User: The target is an HMA domain-containing protein from Bacillota, possibly a single domain of it: MGCCSSKREGHTAAAGAGDGVVTTQVRAAGMSCQHCVMAIKKSVGNLPGVKDVNVDLATGLVTVAHSATGPDREAIRGAIREAGYEPED

The starting binder is a nanobody: QVQLQESGGGLVQPGGSLRLSCIASGRISSISNMGWFRQVPGKERTFVSGIRWDSGGAYYVNSVKGRFTISRDRAKNTVYLQMNSLKPEDTAVYYCAAWSYGSPPLYWGQGTQVTVSS

Where do they meet?

Expert: The site covers helical target residues around N46 and from E74 to E82, plus the loop stretches L47 to V50 and T69 to D72. The nanobody uses both its CDR loops and its framework. Numbering is sequential along each chain, not an antibody scheme. Every structure and binding effect described here is computed, not measured.

User: What does S32->Y/G57->S do to the nanobody?

Expert: It is predicted to bind far worse. S32 in CDR1 grazes the target's N46, and G57 in CDR2 grazes its E82. The variant has no reliable pose, so contacts cannot say which replacement is responsible.

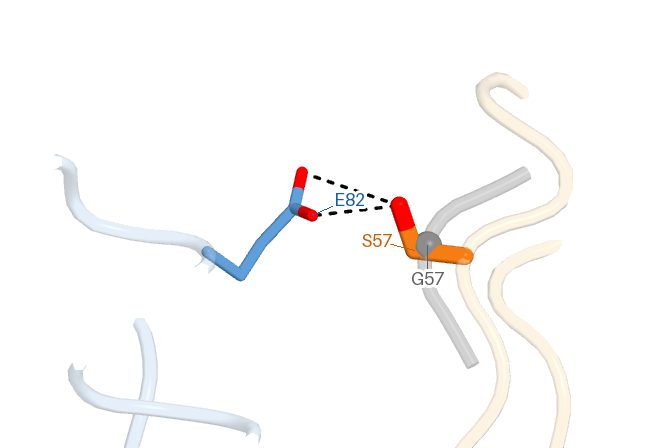
G57->S beside the target's E82, with the old side chain gray, the new one orange and target residues blue. Throughout, dashed lines are the polar contacts of just the one model drawn; a bond that most other predictions lack is treated as absent in the text.

User: And G57->K/Y59->K, both in CDR2?

Expert: This variant is far inferior by the score and finds no convincing placement. Y59 normally rests against the target's L47, which a charged lysine may suit poorly, but the replacements cannot be separated.

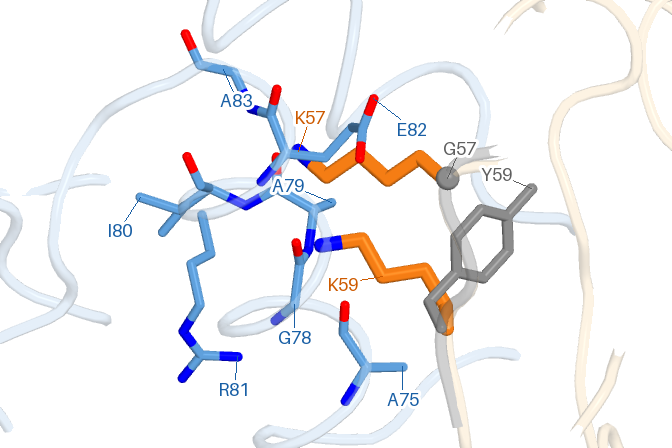
G57->K/Y59->K laid onto the parent's pose, near the target's A75, A79 and E82.

User: What about Y59->R alone?

Expert: Predicted binding is much worse, with no dependable pose. This replacement is enough by itself, suggesting that a flexible, charged chain cannot stand in for the ring against the target's L47.

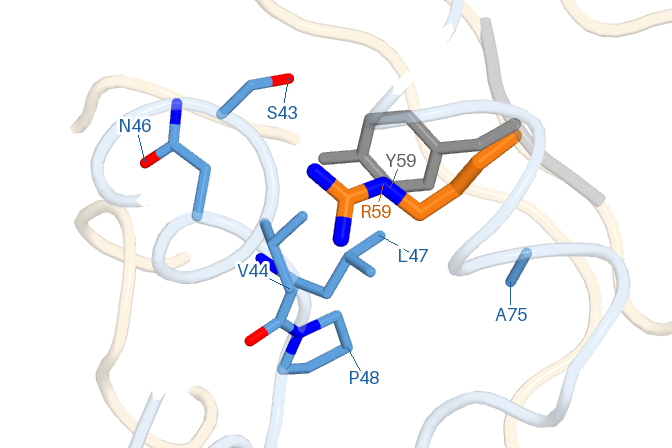
Y59->R laid onto the parent's pose, near the target's N46, L47 and P48.

User: How does S32->N/Y101->K fare?

Expert: It is far inferior by the score. In CDR3, Y101 hydrogen-bonds to the target's K41 backbone and lies against K42, G45 and N46, while S32 only brushes N46. A lysine near those target lysines might be repelled, though no trustworthy pose confirms this.

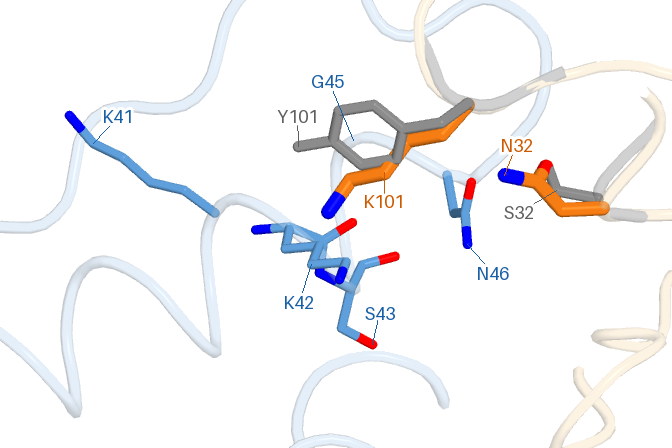
S32->N/Y101->K laid onto the parent's pose, near the target's K41, K42 and N46.

User: What happens with G57->D/S103->A?

Expert: The variant is predicted to bind much worse and lacks a credible pose. G57 only skims the target's E82, and S103 in CDR3 its P48. Aspartate near glutamate could be unfavorable, but neither replacement is isolated.

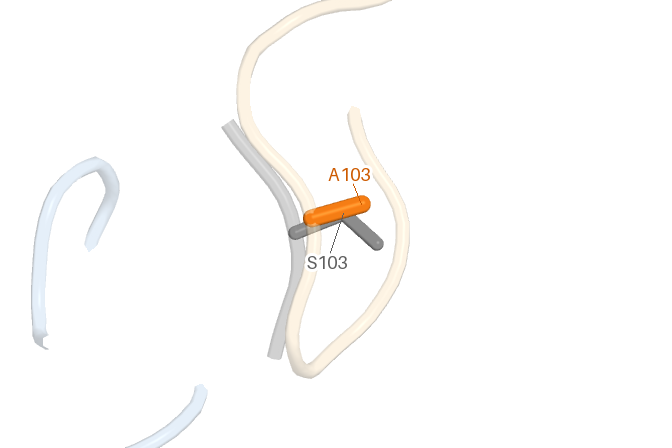
S103->A laid onto the parent's pose, with no target residue close enough to draw.

User: And R52->K/S55->L/S103->L?

Expert: By the score it is far inferior, with an uncertain placement. In CDR2, R52 lies against the target's E82 and S55 grazes it, while S103 grazes P48. These contacts single out no cause.

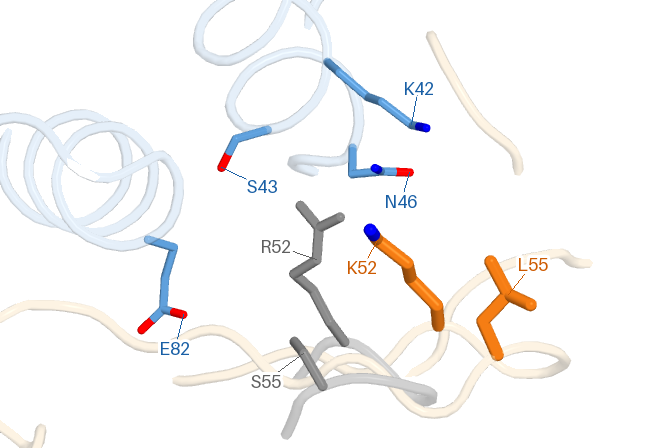
R52->K/S55->L with the target's K42, S43, N46 and E82.

User: What does S55->E/Y59->W give?

Expert: Much worse predicted binding, and no reliable pose. Tryptophan may be too bulky for Y59's place on the target's L47, or the new glutamate may repel the target's E82.

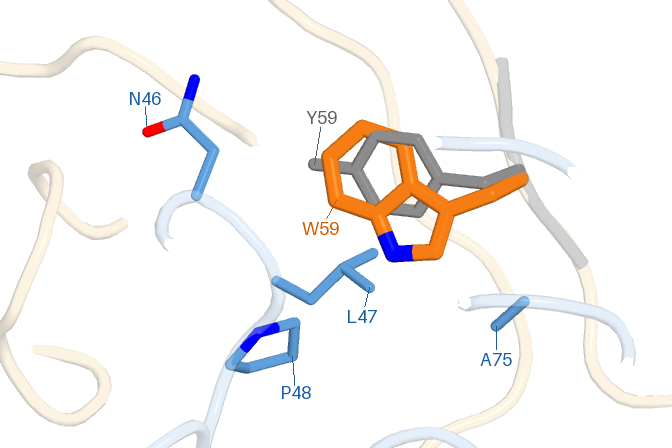
Y59->W laid onto the parent's pose, near the target's N46, L47 and A75.

User: What about Y101->P?

Expert: This variant is predicted to bind better and becomes the parent sequence. Proline gives up tyrosine's hydrogen bond to the target's K41 and its packing on K42 and G45, keeping only N46. The binder's N33 now also packs against N46. Proline may stiffen CDR3 usefully, outweighing the lost contacts.

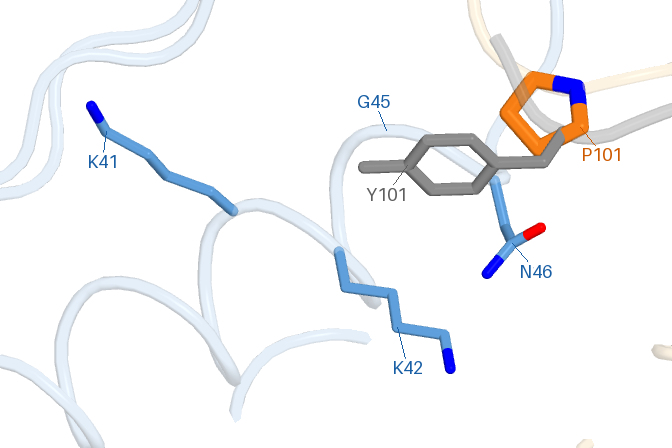
Y101->P with the target's K41, K42, G45 and N46.

User: How does G57->H/W99->L/G102->R compare with that parent?

Expert: It is far inferior by the score, with no convincing pose. W99 in CDR3 hydrogen-bonds to the target's N46 backbone and covers P48, and leucine's side chain cannot donate that bond. The lightly touching glycines change too, so the cause stays open.

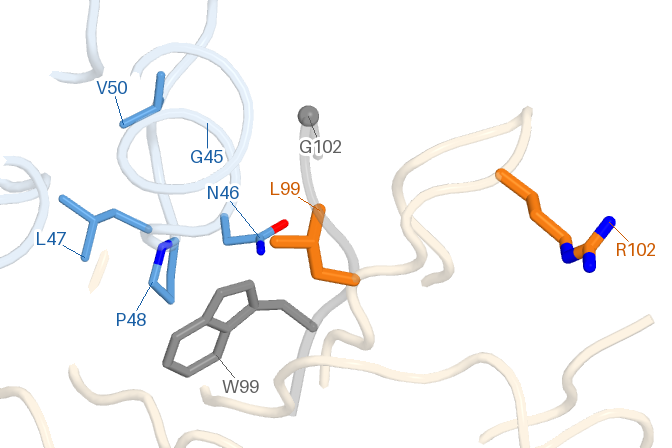
W99->L/G102->R near the target's G45, N46, P48 and V50.

User: And R52->Q/G102->L?

Expert: It is superior by the score, and both replacements are carried forward. R52, which in this parent lies against the target's N46 and near its positive K42, becomes a neutral glutamine that just brushes N46. Where G102 only grazed the target's G45 and V50, leucine packs on both and forms a backbone hydrogen bond with G45.

The binder's S103 gains a backbone bond to the target's G49 and Y59 reaches E82, while P101 loses its packing on N46. Reduced repulsion and added nonpolar contact could both contribute.

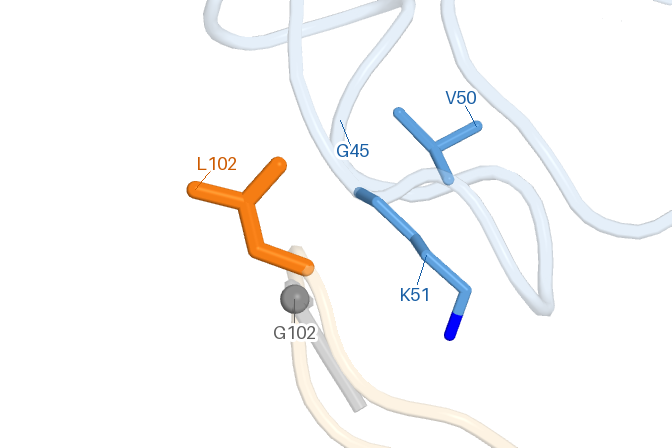
G102->L with the target's G45, V50 and K51.

User: What does S103->Y/P104->R do in CDR3?

Expert: It is predicted to bind far worse. S103's backbone bond to the target's G49 and P104's light touch there disappear, and neither new residue holds a contact. The loop may be reshaped, and new contacts from the binder's Q52 and P101 to the target's N46 do not compensate.

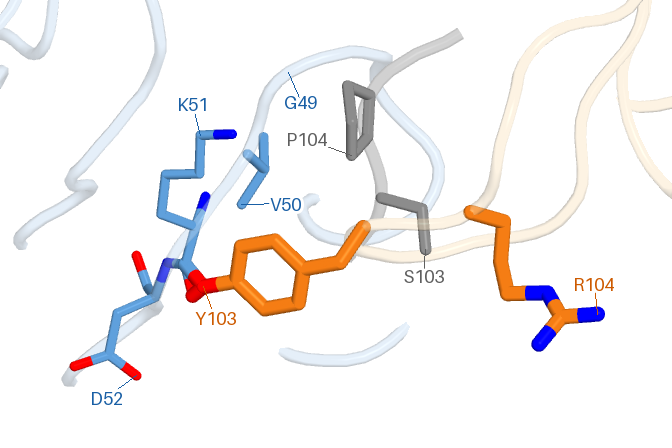
S103->Y/P104->R near the target's G49, V50, K51 and D52.

User: What about G57->Y alone?

Expert: The variant is far inferior by the score. Unlike glycine, tyrosine packs on the target's E82 and hydrogen-bonds to its G78 backbone. However, the binder's Y59 leaves A79 and E82, bonding to the N46 backbone, and Y60 loses its backbone bond to A75. A side chain at 57 may therefore disturb its neighbors, consistent with every replacement tried there.

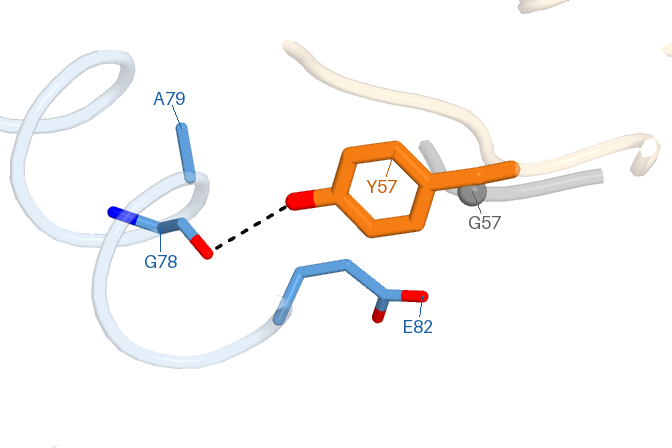
G57->Y with the target's G78, A79 and E82.

User: And W99->S/P101->H/P104->Q?

Expert: Predicted binding is much worse, without a dependable pose. The variant removes W99, which bonds to the target's N46 backbone and covers L47 and P48, along with two lightly touching prolines. Lost packing and a looser CDR3 are both plausible causes.

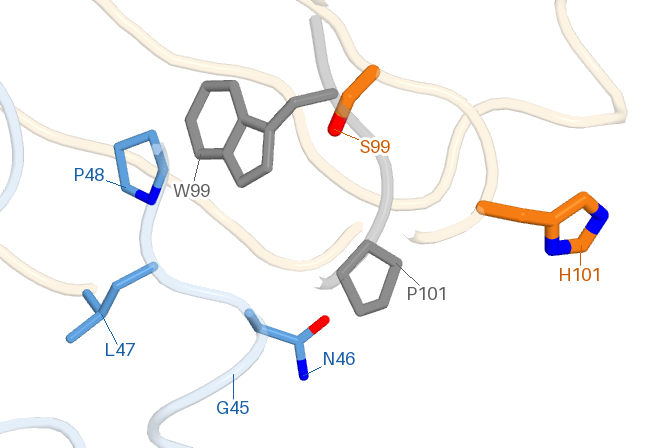
W99->S/P101->H laid onto the parent's pose, near the target's N46, L47 and P48.

User: How does I31->T/A58->T/L106->S fare?

Expert: It is predicted to bind better and becomes the parent sequence. In CDR1, T31 brushes the target's N46, where isoleucine had no steady contact. Position 58 in CDR2 still just grazes E82, and 106 in CDR3 still holds no contact. The gains lie elsewhere: the binder's F47 packs on the target's L47, and Y59 hydrogen-bonds to S43 and packs on N46. The effect appears indirect, and no single replacement can be credited.

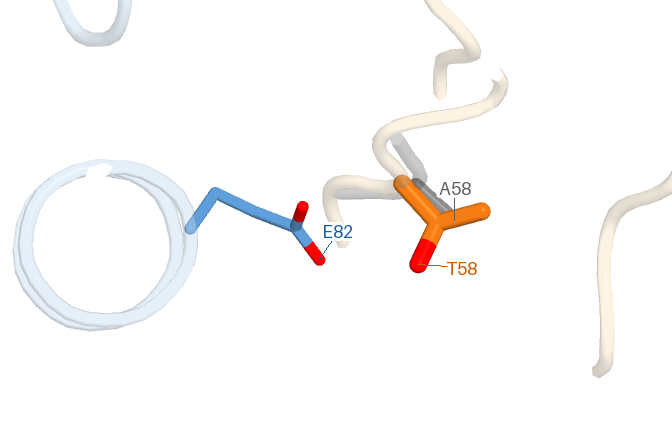
A58->T beside the target's E82.

User: What happens with N33->Y/Q52->S?

Expert: It is far inferior by the score. In CDR1, N33 hydrogen-bonds to both the backbone and side chain of the target's N46. Tyrosine keeps the packing and side-chain bond but loses the backbone one, and S52 drops glutamine's light touch. The binder's F47 and Y59 also lose their recent gains, suggesting a shifted fit.

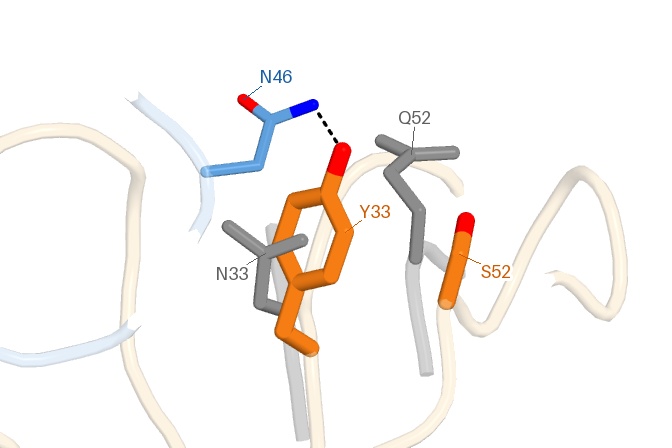
N33->Y/Q52->S beside the target's N46.

User: And T31->I/L102->I?

Expert: This variant is predicted to bind much worse. I31 no longer brushes the target's N46. I102 keeps the backbone bond with G45, but packs on V50 and K51 instead of G45 and V50. The binder's S103 loses the target's G49, P105 loses P48 and F47 loses L47. Isoleucine's branch near the backbone may distort CDR3, though the reversal at 31 could also matter.

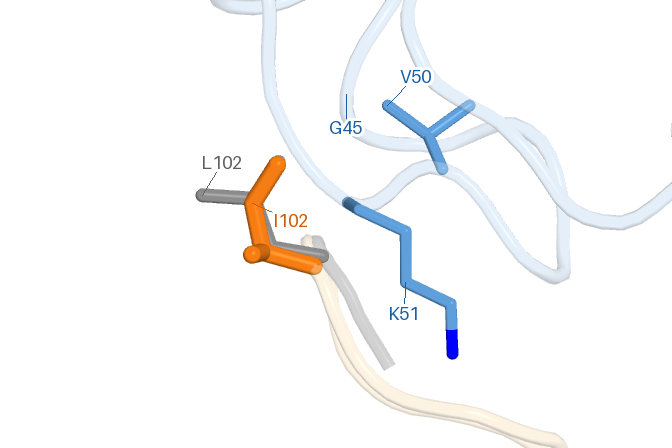
L102->I with the target's G45, V50 and K51.

User: What does Y59->G do?

Expert: It is far inferior by the score and has no reliable pose. Y59 here hydrogen-bonds to the target's S43 and packs against N46, L47, A79 and E82. Glycine offers neither ring nor hydroxyl, so it probably leaves a gap.

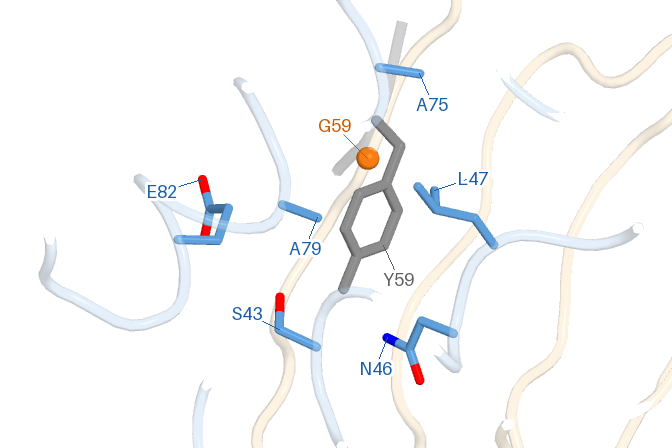
Y59->G with the target's S43, N46, L47, A79 and E82.

User: Which design is best overall?

Expert: The one carrying I31->T/R52->Q/A58->T/Y101->P/G102->L/L106->S, which has a confidently modelled interface and is predicted to bind far better than the start: QVQLQESGGGLVQPGGSLRLSCIASGRISSTSNMGWFRQVPGKERTFVSGIQWDSGGTYYVNSVKGRFTISRDRAKNTVYLQMNSLKPEDTAVYYCAAWSPLSPPSYWGQGTQVTVSS

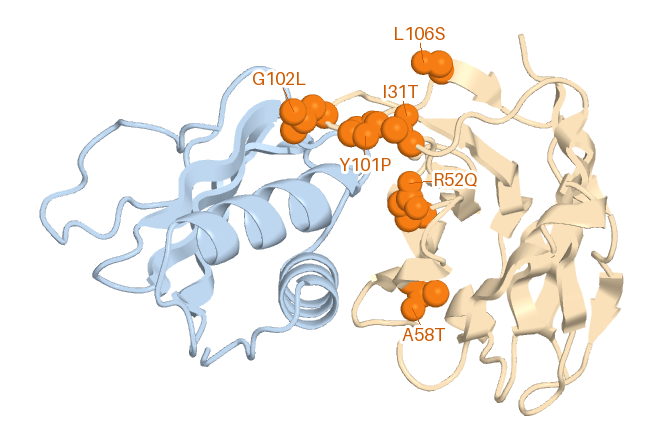
The final complex, with the target pale blue, the binder pale orange and side chains that differ from the start as orange spheres.

User: What does this target want from a binder?

Expert: The predictions favor aromatic and nonpolar cover for the target's L47 and P48, supplied by the binder's F37, F47, W99 and P105, and a small polar partner for the target's N46, supplied by N33. Tyrosine suits position 59, reaching from the target's S43 to E82. In CDR3 they favor proline at 101 and, in the combinations tried, leucine at 102 against the target's G45 and V50, with S103 bonding to G49 through its backbone. Neutral glutamine at 52 accompanies a predicted gain.

The framework's backbone bonds, from F47, Y60 and N62 to the target's T69, A75 and D72, persist in the final design, although those positions are never varied. The predictions argue against replacing Y59 or adding a side chain at 57 and, less firmly because those replacements come in groups, against removing W99 or placing bulky residues at 33, 103 and 104.